Q: The target is the transposase Tn5 dimerisation domain-containing protein from Lujinxingia vulgaris: MVAWNLLVIRYLGRNHEDVEASGWITPAQLAILRMKRPKIMKRKATAGRIMAAVASLGGHIKNNGPAGWQVLGRGWAHLLELEQGFLIAKQMMEEM

The starting binder is a nanobody: EVQLVESGGGLVQAGGSLRLSCVASGIGAILLGVAWYRQPPGNERDWVATIIGGKLQYADSVKGRFTVSRDNAKNTLYLQMNSLEPEDTATYYCWDGIRDIWGQGTLVTVSS

Modelled complex:
Amino acid sequence: MVAWNLLVIRYLGRNHEDVEASGWITPAQLAILRMKRPKIMKRKATAGRIMAAVASLGGHIKNNGPAGWQVLGRGWAHLLELEQGFLIAKQMMEEM
Amino acid sequence: EVQLVESGGGLVQAGGSLRLSCVASGIGAILLGVAWYRQPPGNERDWVATIIGGKLQYADSVKGRFTVSRDNAKNTLYLQMNSLEPEDTATYYCWDGIRDIWGQGTLVTVSS
């Protein structure tokens, strides 16, 4: 199954990179990207920054050209795994 | 609810030092994943430093000059700023990345 959010993020990141796009990811995903890739994400979550941060999680390094679907897909999968752990940790903090 | 309050900002000459504090208050105010950001006048808020567990990360522009630390007993995040430059002038904010909350900011002005 193709992740619709990733398709939209890739489209916006390639064609409208400065558009604020945090609405296409969950708040937890946004926080994770900011924590894991703060040099890329900064404060404003533009589509270009989100796409680049996801690609970086998937192993995209140095400017070897535009990130392809394989690296974006790997990065997206890693983001989803990190999100599961993040939500567990957040719930534990709220219960303390 | 948890609230973050920054303090320690002020006017300092280039080459000087300041120590900023971010105090977390409220029930369950434990700081696990936190960061400092800054917003120079007329610019967007940008990342300065992060502390998650024992892992520290710094923006290239402040590496070697700024040190982040945490006092868990006081639920306080610190930013020690040395060798300050006019380009460091900004409002400094702390961010709790787990709860997604921000402090109100503290202004640092570095004069030449």

Where do they meet?

A: On the target's helical residues around A31 to K39 and F86 to M93, plus R49 and nearby loops. The nanobody, numbered sequentially along its chain, uses both CDR loops and framework. Every structure and verdict on binding here is predicted, not measured. Each round is compared with the template, the best design so far.

Q: The first round makes the replacements G33F and I98F. In CDR1, G33 grazes target M35, while I98 in CDR3 packs against target M35, F86, K90 and M93. What happens?

A: The variant scores far below the template and has no reliable pose. One or both rings may be too bulky, but the pair cannot be separated here.

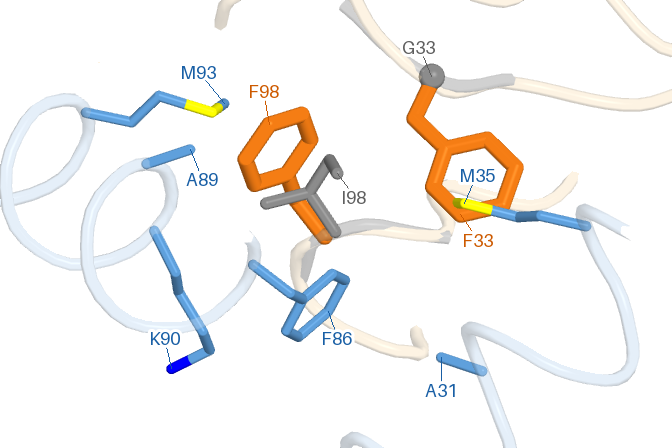
G33F and I98F overlaid on the template's pose near target M35, F86 and M93, with old side chains gray, new ones orange and target residues blue. In every panel, a dashed line is a polar contact in that particular model; the description keeps to bonds found in a majority of the models.

Q: What about L32E, where the CDR1 leucine rests on target M93?

A: That scores far below the template, with no dependable placement. Putting a carboxylate against methionine probably costs hydration without supplying a charged partner.

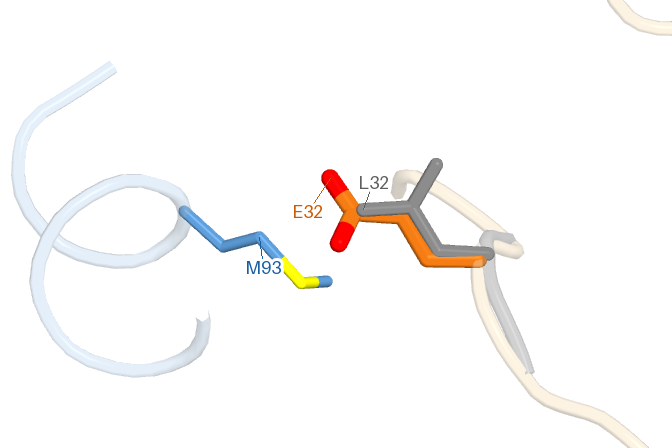
L32E overlaid on the template's pose beside target M93.

Q: I52 in CDR2 lies against target M35. How does I52E fare?

A: It scores above the template and replaces it. E52 packs against target K36 and forms a salt bridge with it, a likely source of the gain. Binder Q57 also reaches target P38, although binder D46 loses its bridge to target K42.

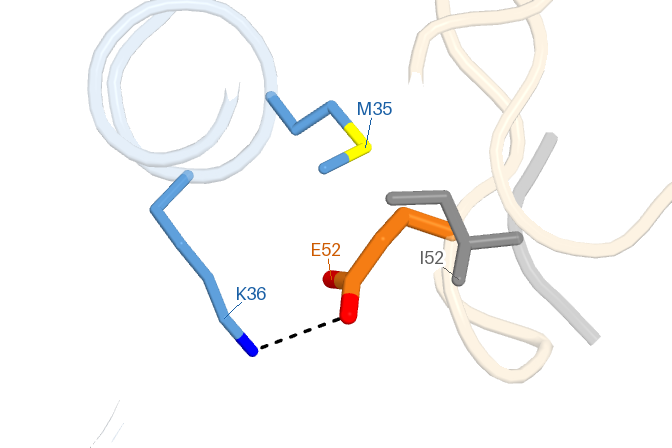
I52E with target M35 and K36.

Q: Next come V34A and G97Y. V34 in CDR1 has no consistent target contact, and G97 in CDR3 only skims target A31, M35 and F86.

A: Together they score above the template, and both are kept. Y97 packs against target A31, I32, M35 and F86, while A34 brushes M35. The ring plausibly fills hydrophobic space that glycine leaves empty, though the alanine may contribute too.

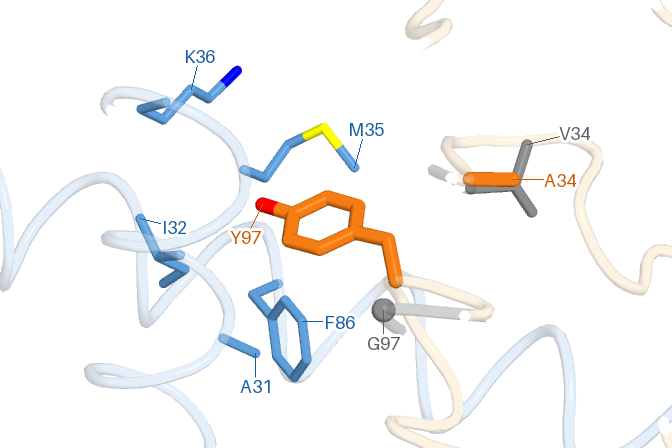
G97Y and V34A with target A31, I32, M35, K36 and F86.

Q: And T50G with Y97H? T50 in CDR2 leans on target M35, and Y97 has those four contacts.

A: This pair scores far below the template and finds no convincing pose. Glycine removes a side chain and histidine is smaller and more polar than tyrosine, so either could weaken the packing around target M35.

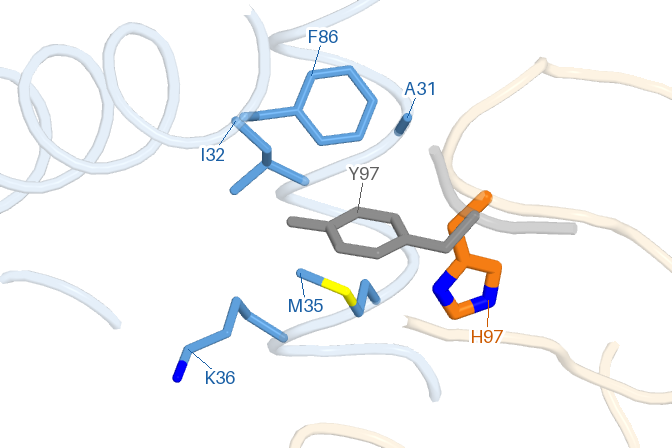
Y97H with target A31, I32, M35, K36 and F86.

Q: Now I30R joins I98F. In this template, I30 in CDR1 has no stable contact, and I98 touches target F86, A89 and K90.

A: The result scores above the template and takes its place. R30 lies against target M96. F98 keeps the isoleucine's contacts and adds target M93 and a backbone hydrogen bond to K90, while binder R99 also meets M93. The ring seems to suit this helix, which casts suspicion on G33F in the first round, though the background differs.

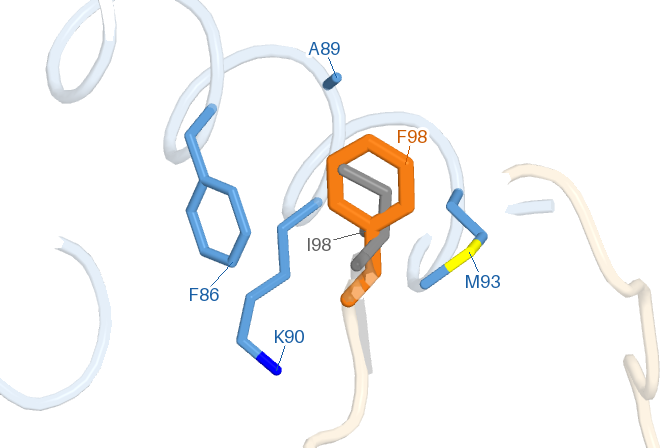
I98F with target F86, A89, K90 and M93.

Q: What follows from A34H and R99S? A34 brushes target M35, and R99 in CDR3 rests on target M93.

A: The design scores below the template. H34 still only brushes target M35, and S99 just reaches K90. Losing the arginine's long chain against M93 may be the cost, though histidine could share the blame.

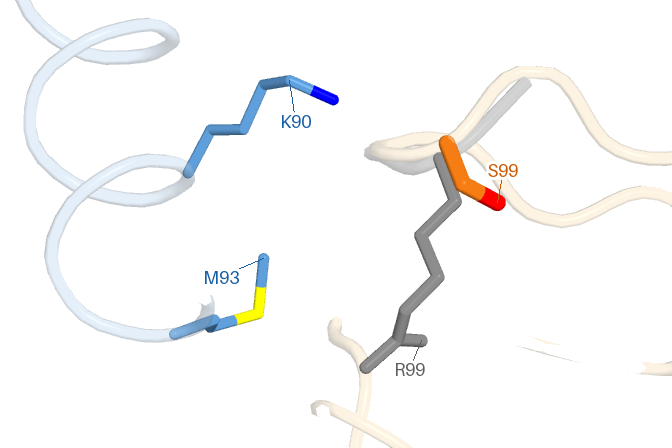
R99S with target K90 and M93.

Q: Take R30F and T50W, where R30 touches target M96 and T50 touches target M35.

A: They score far below the template. F30 contacts target M93 and M96, and W50 stays on M35. However, binder Y37, W47 and E52 lose their links to target R34, K39 and K36, respectively. The added bulk may displace neighbouring parts of the interface.

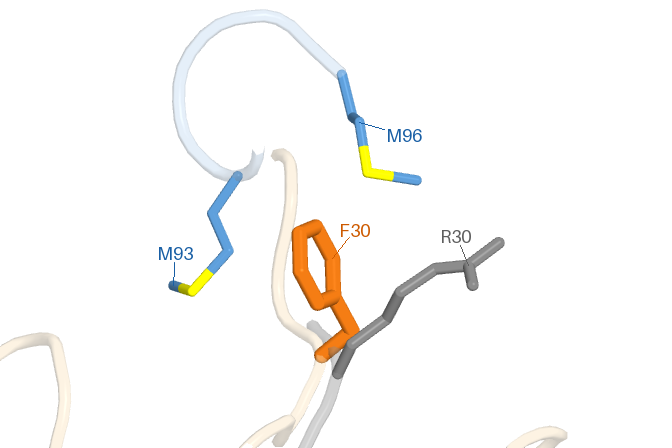
R30F with target M93 and M96.

Q: How about I51L with F98D? I51 in CDR2 grazes target M35, and F98 sits against target F86, A89, K90 and M93.

A: Far below the template is where this scores, without a trustworthy pose. Aspartate on a mostly hydrophobic patch is the likelier cause, as the leucine replacement is chemically mild.

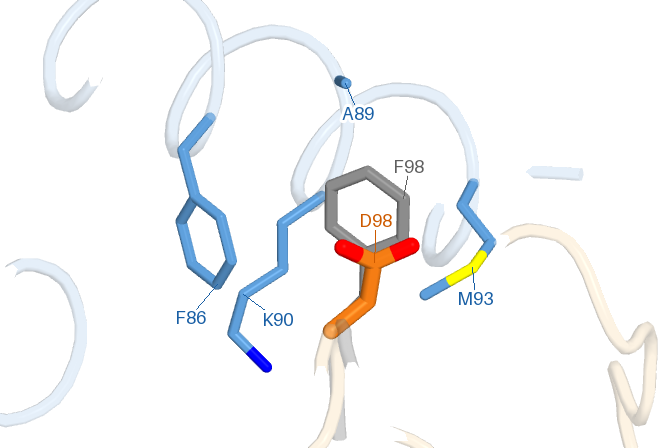
F98D overlaid on the template's pose near target F86, A89, K90 and M93.

Q: Another round pairs T50G with Y97L. Again, T50 touches target M35, and Y97 covers target A31, I32, M35 and F86.

A: It scores far below the template. G50 makes no lasting contact, and L97 misses target I32 while keeping the other three. Thinner packing is a plausible reason, but T50G accompanies both Y97H and Y97L, so neither tests the tyrosine alone.

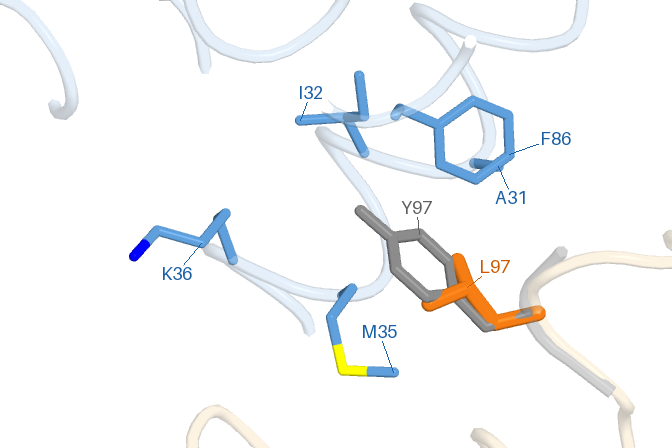
Y97L with target A31, I32, M35, K36 and F86.

Q: What of E52F and R99S? E52 touches target M35 and bridges to K36, while R99 lies on target M93.

A: The combination scores below the template. F52 keeps the contact with target M35 but cannot form the salt bridge, and S99 again leaves M93. Either loss could account for the drop.

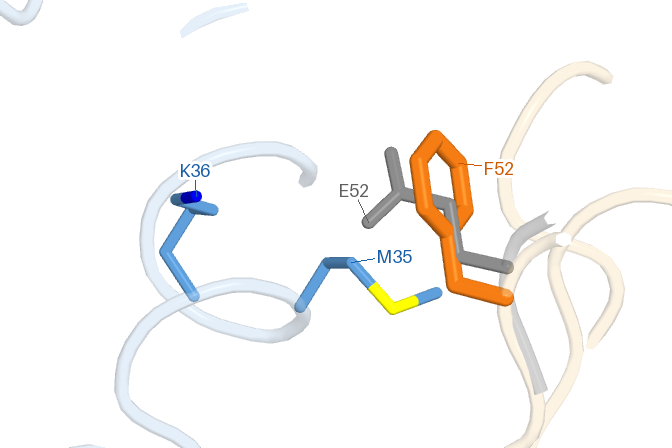
E52F with target M35 and K36.

Q: Consider W95V and Y97W in CDR3. W95 packs against target A31, R34 and M35, next to Y97 on target A31, I32, M35 and F86.

A: With both, the nanobody scores far below the template and has no settled pose. Valine presumably leaves a gap that a larger ring two positions along cannot fill, and that ring may itself crowd the site.

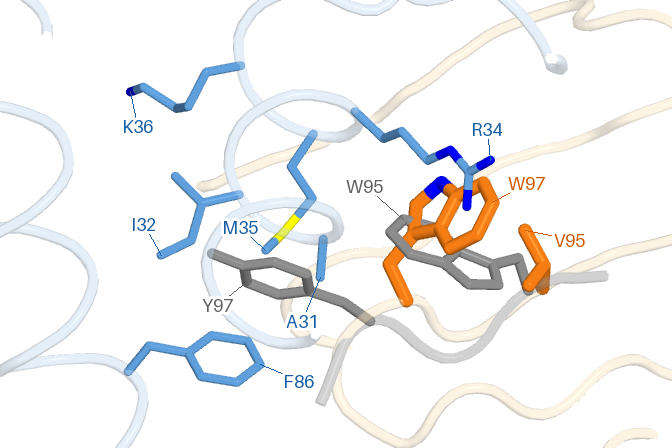
W95V and Y97W with target A31, I32, R34, M35, K36 and F86.

Q: And L32P alone, at the leucine touching target M93?

A: It scores about level with the template, which stays. P32 also packs against target M93. Set beside L32E, this suggests that nonpolar character matters more here than exact shape.

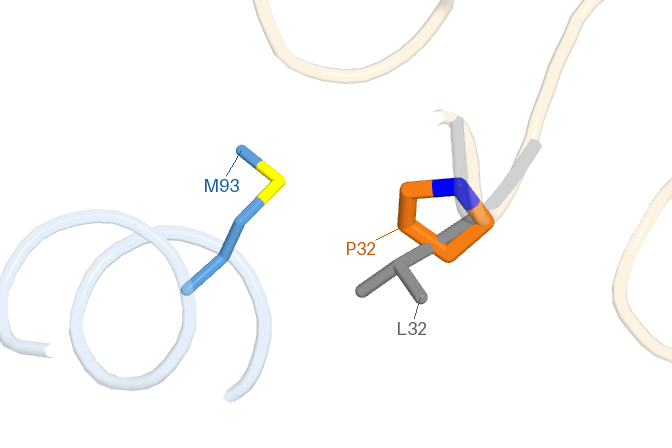
L32P beside target M93.

Q: What do R30I and I51M do? R30 rests on target M96, and I51 grazes target M35.

A: Their score is roughly even with the template's, so neither is adopted. I30 lightly touches target M93 and M96, and M51 still only grazes M35. Arginine thus looks dispensable, hinting that F98 supplies the earlier gain, unless M51 compensates.

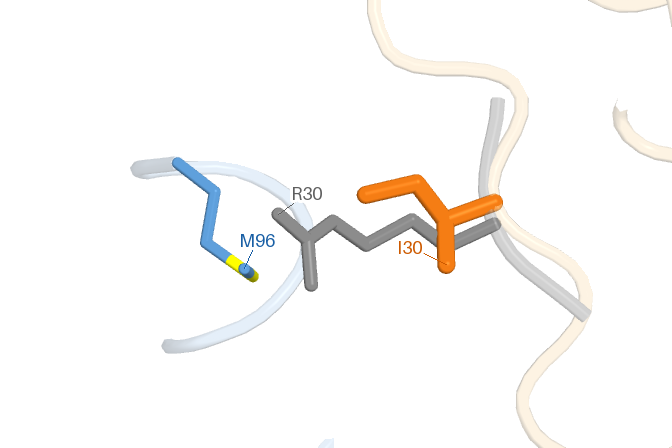
R30I beside target M96.

Q: Then A34E and F98E, with A34 brushing target M35 and F98 against target F86, A89, K90 and M93?

A: These score far below the template, and no reliable pose emerges. Both put negative charge near hydrophobic surface. As with F98D, nearby target K90 apparently cannot make up for that.

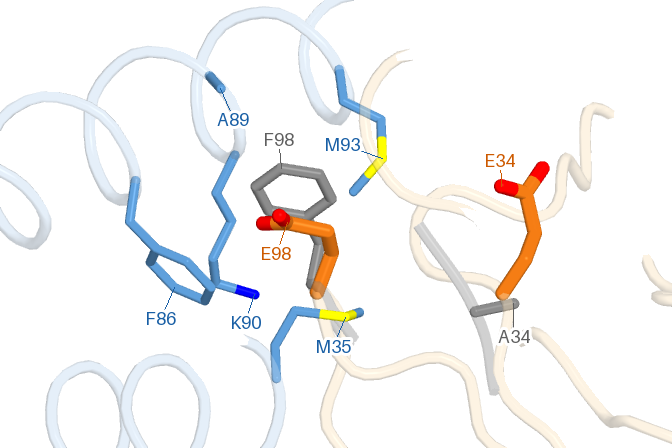
F98E and A34E overlaid on the template's pose near target M35, F86, A89, K90 and M93.

Q: How do E52Q and W95F compare? E52 touches target M35 and pairs with K36, while W95 covers target A31, R34 and M35.

A: They score below the template. Q52 keeps target M35 but loses the salt bridge, and F95 holds no consistent contact. Both the charge and the larger ring may matter.

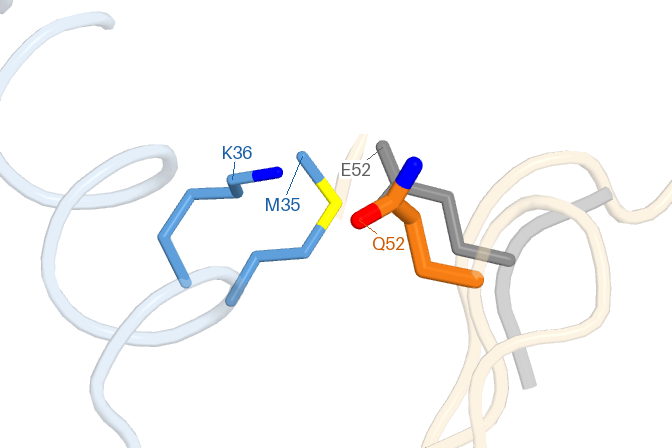
E52Q with target M35 and K36.

Q: What about A34L and F98Y? A34 skims target M35, and F98 has its four contacts plus the backbone hydrogen bond to target K90.

A: This variant scores below the template. L34 still only skims target M35, while Y98 keeps all four contacts but loses the hydrogen bond. The hydroxyl may shift the loop, or leucine may crowd it.

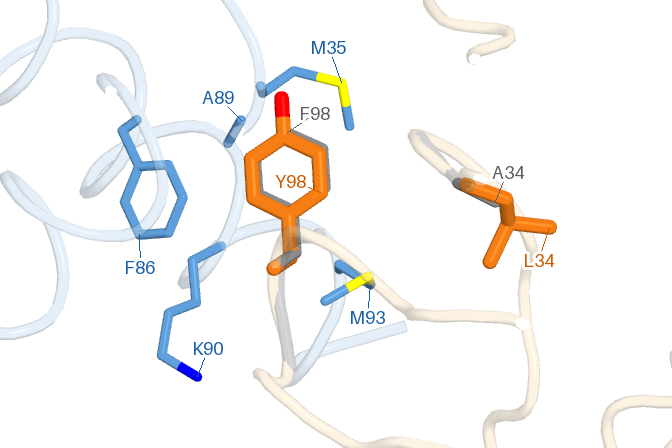
F98Y and A34L with target M35, F86, A89, K90 and M93.

Q: Which design is best overall?

A: The one carrying I30R, V34A, I52E, G97Y and I98F. It scores far above the start, and its predicted interface is moderately confident. Its sequence is: EVQLVESGGGLVQAGGSLRLSCVASGIGARLLGAAWYRQPPGNERDWVATIEGGKLQYADSVKGRFTVSRDNAKNTLYLQMNSLEPEDTATYYCWDYFRDIWGQGTLVTVSS

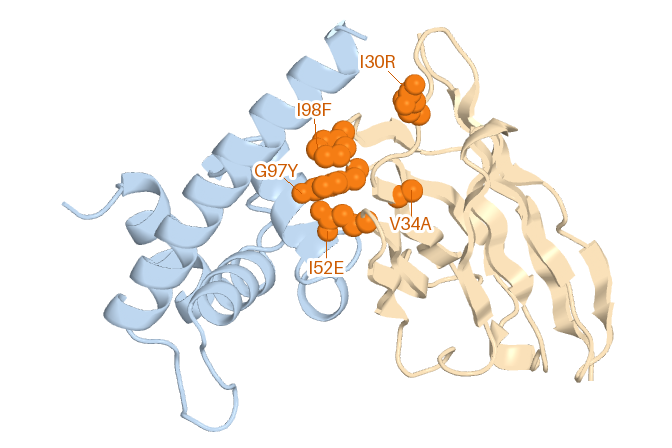
The final complex, with the target pale blue, the binder pale orange and side chains that differ from the start as orange spheres.

Q: So what does this target want from a binder?

A: The predictions favor an aromatic CDR3 over its hydrophobic helical surface: W95 on target A31, R34 and M35, Y97 spanning target A31, I32, M35 and F86, and F98 on target F86, A89, K90 and M93. They also favor a nonpolar residue at binder 32 and probably the long R99, both against target M93, with T50 on target M35.

Around this core, acidic binder residues meet the target's positive charges. E52 pairs with target K36, the only improvement from a lone replacement. Binder E44, D46, D60 and D100 pair with target R49, K42, K39 and R34, respectively, though their value is untested.

Binder positions 30 and 51 appear more forgiving. The predictions argue against acids at binder 32 or 98, bulk at 33 or 34, glycine or tryptophan at 50, and smaller side chains at 95. Apart from position 32, those cautions rest on paired replacements and are less certain.